Fitting a minibinder to a putative phage abortive infection protein

A phenylalanine on one of the target's helices has five binder side chains gathered around it. It belongs to a largely hydrophobic, helical site with polar edges, on a putative phage abortive infection protein from Enterobacteriaceae.

The target sequence: MNREQKLSHYYRFVYNLLKFIDGSNLSDVHKKKYVNILRAQLSDYELLMLFYNGQSPKGKKFIFYFEKYSLLDNLPVNKLIFKIHVVFCEKSAWGDNDEALRYFPQTD

The starting design, a 74-residue minibinder: MPTLAELVDEFPDIVDNPDDPDAPDDLRAVLRALAEHGPTGILSVQLLAGVIEDNGQATPELREIAQEFFEEVS

Folding the sequences together gives this model.
């Protein structure tokens, strides 16, 4: 199995976990609890790979979960290829990521 | 051997049909297979067992199975 196949299996695994949690008969509070546990297992490098995979045809479905659960809250913006790439996802994907939020229109 | 992704994909059908007479055996089979995938599989068991614990549709039998596997891998 080459590196592309291993990465594809990894993305599908993460996606299926998110899909299962999001689709479960749980309160929104419990869904967020389990998605946050999953997020805590992801390294900065894994989050970075998921972010750029979300720009591909196969990975676009990750964007919904990024935005719903603020999965990019802890992604270091300085590790992006270009910092302006922050705008590839909606503001909600970034949660309280102050560095990323600077790239969106100010409210207030 | 099924991949981690394929095993996780089986969970919605089991959890959404808790009254299916096969659900307990299917849950055991999927959780066992995940635990055999090594550390990532074990983490998946812990996460998925927690979800079953909090699921409003889960029967007492499915909760017991989830708790059993959580304890085995912890």
């Amino acid at each position: 199995m080459n590196r592309e196949q291993k990465l594809s299996h990894y993305y599908r695994f993460v996606y299926n976990l998110l899909k299962f949690i999001d689709g479960s008969n749980l309160s929104d509070v419990h869904k967020k609890k389990y998605v946050n546990i999953l997020r805590a297992q992801l390294s900065d490098y894994e989050l970075l790979m998921l972010f750029y995979n979300g720009q591909s045809p196969k990975g676009k479905k990750f964007i919904f979960y990024f935005e719903k659960y603020s999965l990019l809250d802890n992604l270091p913006v300085n590790k992006l290829i270009f910092k302006i790439h922050v705008v590839f996802c909606e503001k909600s994907a970034w949660g309280d990521n102050d560095e990323a939020l600077r790239y969106f229109p100010q409210t207030d | 051997m099924p991949t981690l992704a394929e095993l996780v994909d089986e969970f919605p059908d089991i959890v959404d049909n808790p009254d299916d007479p096969d659900a307990p055996d299917d849950l055991r089979a999927v959780l066992r297979a995940l635990a055999e995938h090594g550390p990532t599989g074990i983490l998946s068991v812990q996460l998925l067992a927690g979800v079953i614990e909090d699921n409003g549709q889960a029967t007492p039998e499915l909760r017991e199975i989830a708790q059993e596997f959580f304890e085995e891998v912890s």

Every structure here, and every verdict on binding, is computed rather than measured.

That phenylalanine is the target's Phe20. The binder meets it, and the target's Phe13, with its first and third helices, and the third also runs past the target's Tyr34. Each candidate makes one edit to the working design, meaning the best binder so far.

The first candidate is L47R, in the third helix. Basically, it pushes predicted binding sharply downward. Leu47 rests against the target's Tyr34, Ile37 and Leu38, and with arginine the binder cannot be placed reliably. A charge is probably too costly to bury among those side chains.

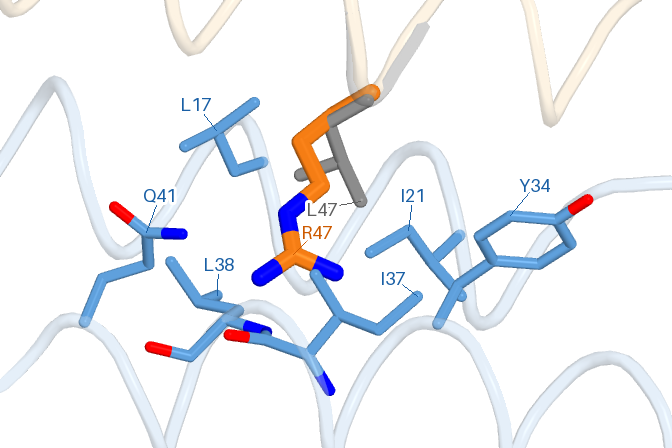
L47R laid onto the earlier pose near the target's Tyr34, Ile37 and Leu38, with the old side chain gray, the new one orange and target residues blue. In every panel, a dashed line is a polar contact in that particular model; only those that persist from model to model count as bonds in the text.

With V51K, one turn along, affinity is expected to fall steeply. Val51 sits among the target's Phe20, Leu26 and Tyr34, while the lysine variant has no dependable binding arrangement. This patch seems to offer a charged group little in return for shedding its water.

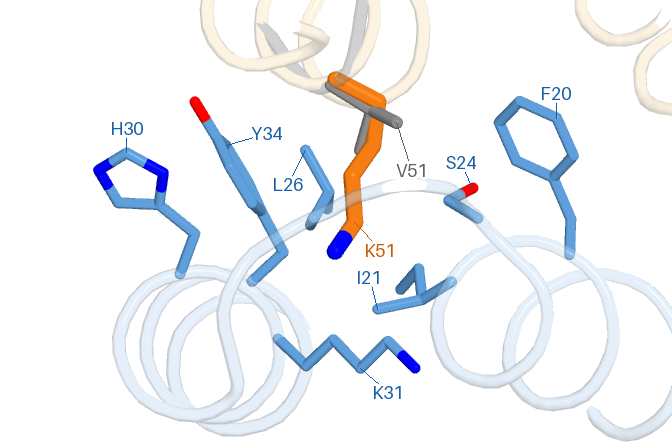
V51K laid onto the earlier pose, near the target's Phe20, Leu26 and Tyr34.

Next to the working design, the G50A candidate is predicted to bind worse. Gly50, in the third helix, hydrogen bonds through its backbone to the target's Tyr34. Alanine keeps that bond and adds contact with the tyrosine, but the binder's Asp54 loses touch with the target's His30. Even a methyl group may crowd this close approach.

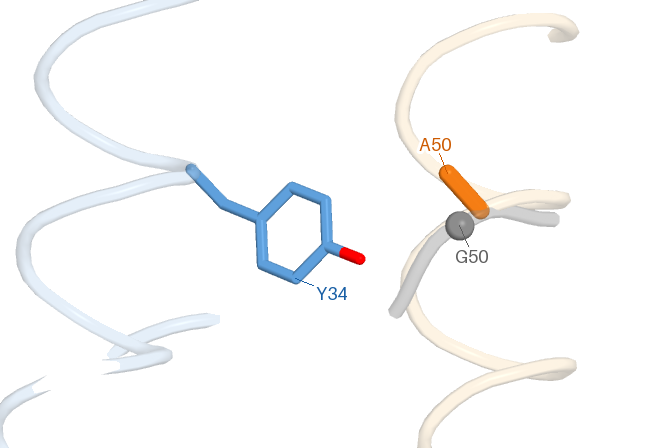
G50A beside the target's Tyr34.

In the first helix, F11Y pushes modelled binding far downward. Phe11 lies against the target's Phe20, and tyrosine leaves the complex without a convincing structure. The only addition is a hydroxyl, which may lack either room or a polar partner.

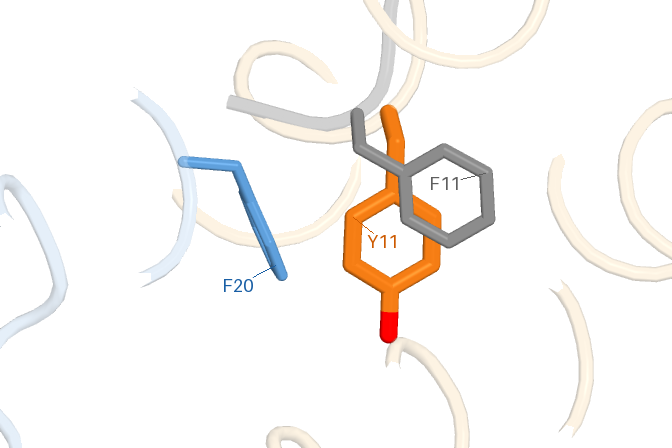
F11Y beside the target's Phe20.

In the event of A5S, predicted affinity decreases. Ala5, early in the first helix, touches the target's Arg12 and Phe13, and its backbone hydrogen bonds to Asn16. Serine keeps all this and adds another bond to Asn16, so the contacts do not explain the loss.

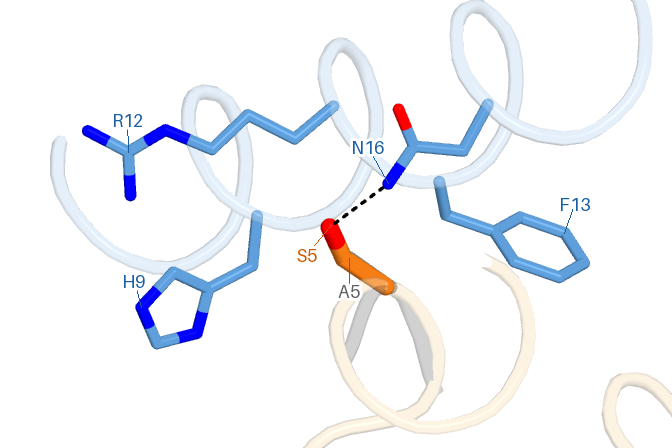
A5S among the target's His9, Arg12, Phe13 and Asn16.

Compared with the working design, the S44A candidate is computed to bind better. At this third-helix position, serine and alanine both touch the target's Phe13. Dropping the hydroxyl plausibly gives the ring a more suitable nonpolar neighbor, and alanine also favors helices. S44A is carried forward.

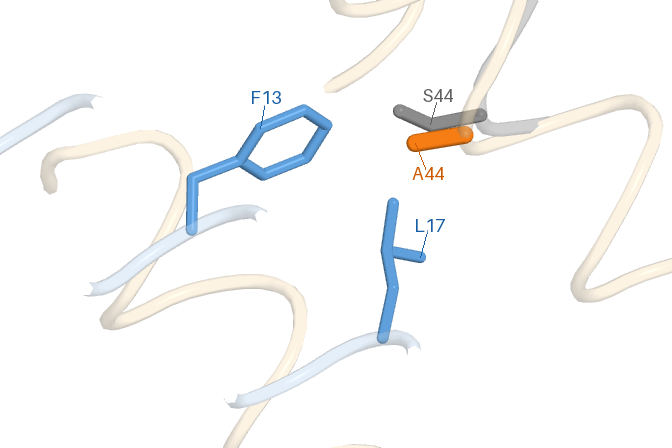
S44A near the target's Phe13 and Leu17.

V51I basically moves predicted binding nowhere. Isoleucine keeps valine's contacts with the target's Phe20, Leu26 and Tyr34 and also reaches Ile21, while the binder's Gln57 picks up contact with the target's Asn25. There appears to be room for another carbon but no clear reward, so Val51 stays.

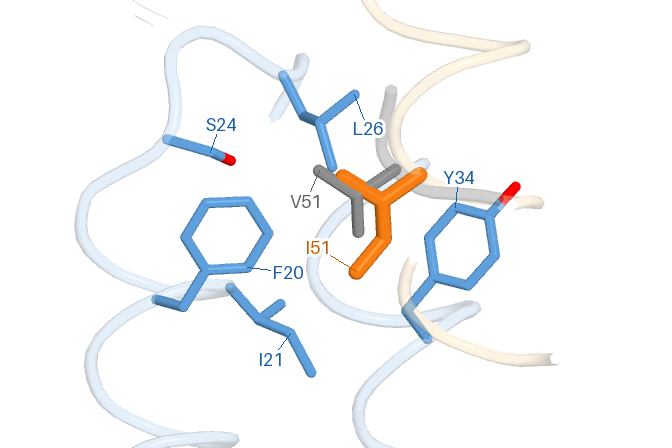
V51I among the target's Phe20, Ile21, Leu26 and Tyr34.

With L4V, in the first helix, expected affinity decreases greatly. Valine still touches the target's Phe13, as leucine does, but the binder's Val8 and Ala44 both lose that ring. The longer leucine may hold the helices in a position that lets several residues share it.

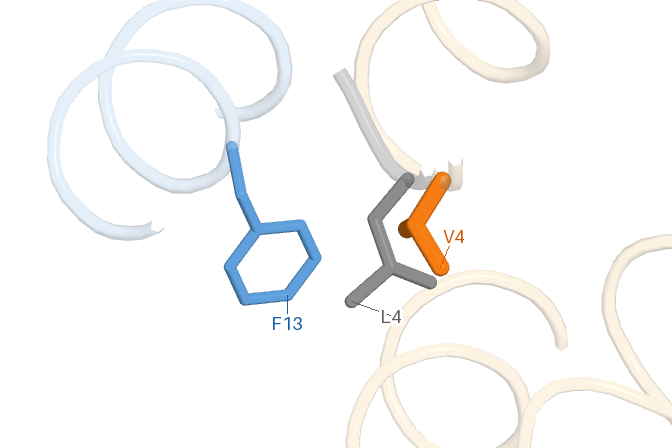
L4V beside the target's Phe13.

Set against the working design, the L47I candidate is predicted to bind better. Leu47 at this stage touches only the target's Ile37 and Leu38, and isoleucine adds Leu17, Ile21 and Tyr34. The two side chains are the same size, so the gain likely comes from shape, with isoleucine branching closer to the backbone. L47I joins S44A in the working design.

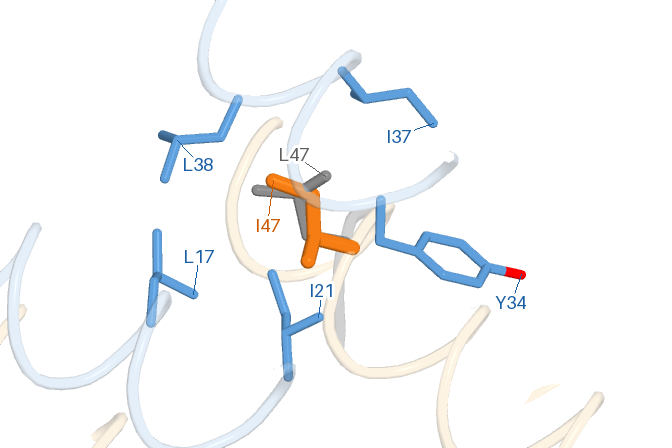
L47I among the target's Leu17, Ile21, Tyr34, Ile37 and Leu38.

A5G pushes computed binding downward. Glycine keeps the backbone bond to the target's Asn16 but gives up alanine's contacts with Arg12 and Phe13. A new salt bridge from the binder's Asp9 to the target's Arg12 apparently cannot make up for the missing methyl, and glycine may also loosen the helix.

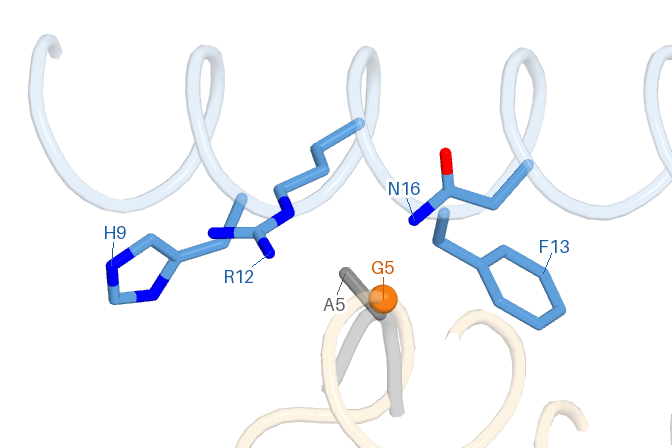
A5G near the target's Arg12, Phe13 and Asn16.

In the event of Q57D, affinity is expected to stay about where it is. Gln57, in a binder loop, both touches and hydrogen bonds to the target's Asn25, and aspartate retains only the bond. That may be all this edge of the site needs. The working design keeps Gln57.

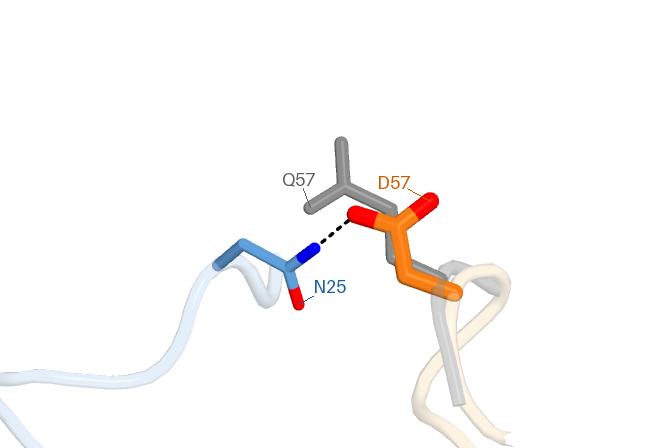
Q57D beside the target's Asn25.

G50A returns, now alongside Ala44 and Ile47, and this candidate is modelled to bind far worse than the working design. Alanine touches the target's Tyr34, but glycine's backbone bond to it is gone, as is the salt bridge from the binder's Asp54 to the target's Lys33. The methyl probably props the helix away from the target.

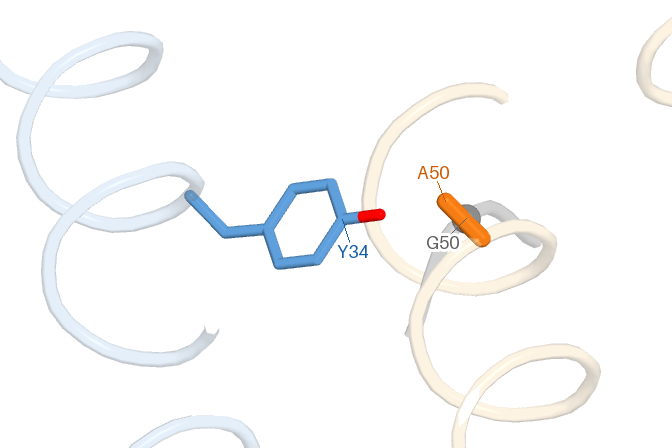
G50A and the target's Tyr34.

I47F drives predicted binding a long way down. Isoleucine fits among the target's Leu17, Ile21, Tyr34, Ile37 and Leu38, whereas phenylalanine yields no trustworthy placement. Being hydrophobic seems insufficient here, presumably because the rigid ring is too big for the space.

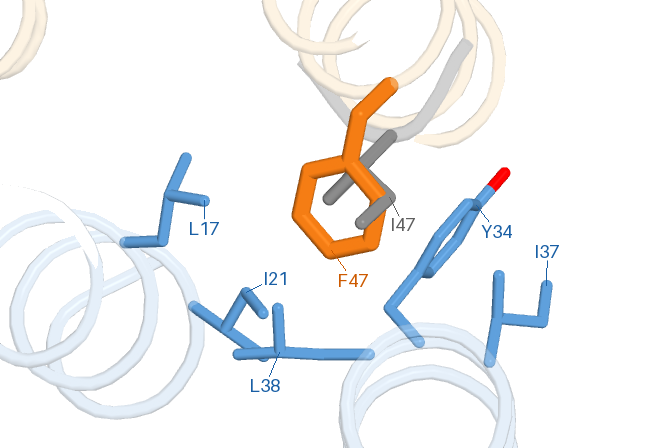
I47F near the target's Leu17, Ile21, Tyr34, Ile37 and Leu38.

With L48Y, next door, computed affinity drops heavily. Tyrosine keeps leucine's contacts with the target's Leu17 and Phe20, but the binder's first helix is disturbed. Its Ala5 loses the target's Phe13 and the bond to Asn16, and its Val8 loses Leu17, although its Asp9 gains a hydrogen bond to Asn16. The larger ring may be wedging that helix aside.

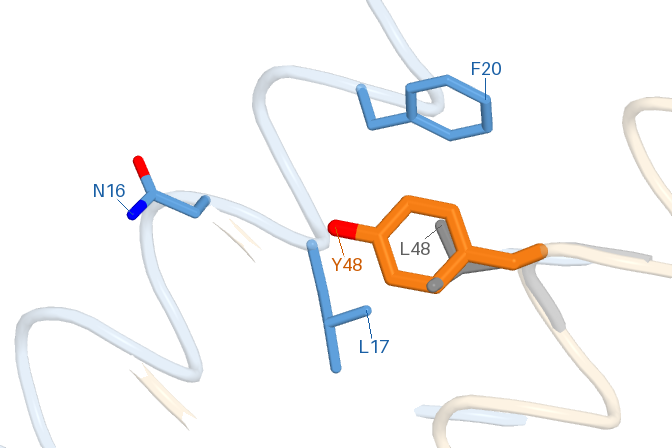
L48Y near the target's Asn16, Leu17 and Phe20.

Next to the working design, the F11L candidate is expected to bind better. Leucine keeps phenylalanine's contact with the target's Phe20, and the binder's Ile52 now reaches that ring too, though Ile47 loses the target's Leu17. A smaller side chain may let the binder close around Phe20, which would also fit the poor result with tyrosine. F11L is carried forward.

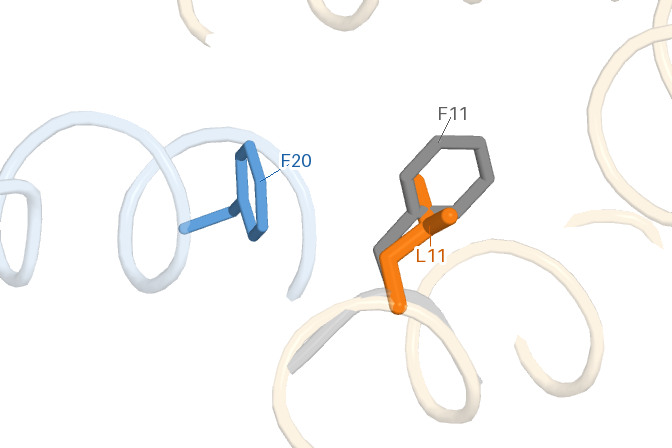
F11L beside the target's Phe20.

Tried with Leu11 in place, Q57D leaves predicted binding basically unmoved. This time aspartate preserves both the contact and the hydrogen bond with the target's Asn25. Either polar side chain seems to serve, and Gln57 stays.

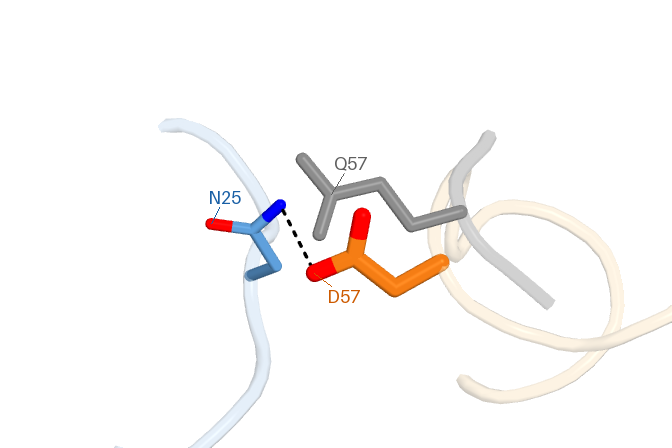
Q57D and the target's Asn25.

In the event of I47A, modelled affinity decreases sharply. Ile47 now sits against the target's Ile21, Ile37 and Leu38, and with alanine the binder finds no reliable position. A lone methyl probably leaves too much of this hollow empty.

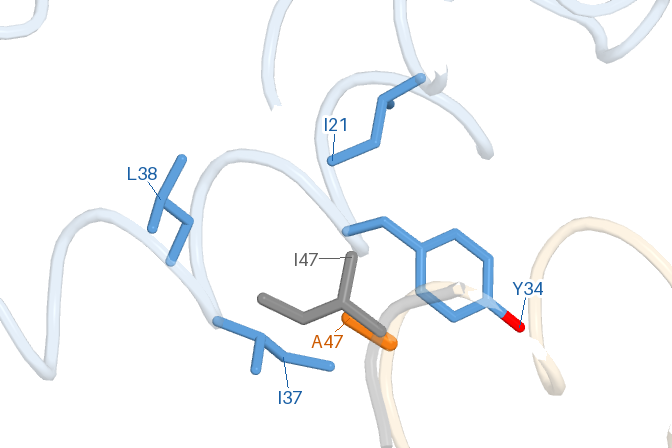
I47A near the target's Ile21, Tyr34, Ile37 and Leu38.

The best design overall combines F11L, S44A and L47I. It is predicted to bind far better than the starting design, and its interface is modelled with confidence.

The final sequence: MPTLAELVDELPDIVDNPDDPDAPDDLRAVLRALAEHGPTGILAVQILAGVIEDNGQATPELREIAQEFFEEVS

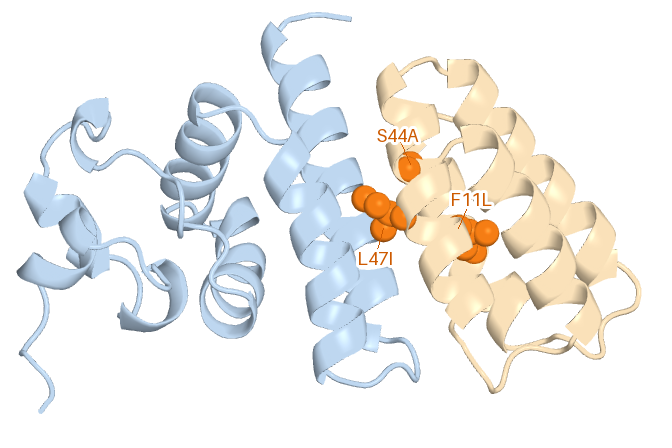
The whole final complex, with the target pale blue, the binder pale orange and the side chains changed by F11L, S44A and L47I as orange spheres.

Against this target, the predictions favor two helices lined with carefully sized aliphatic side chains. Around the target's Phe13, they prefer leucine at binder position 4 and alanine at 5 and 44. Around its Phe20, they prefer leucine at 11 and 48, with valine or isoleucine at 51. The hollow formed by its Ile21, Ile37 and Leu38 is best served by isoleucine at 47. Position 50 does better as glycine, which seems to let the backbone and the binder's Asp54 approach the target's Tyr34 and Lys33, while 57 accepts glutamine or aspartate opposite the target's Asn25.

The predictions argue against positive charges at 47 and 51, aromatic rings at 11, 47 and 48, smaller side chains at 4, 5 and 47, and hydroxyls at 5 and 44. An added hydrogen bond or salt bridge is no guarantee of improvement, so the thing to check is whether the neighboring residues keep their snug, nonpolar fit.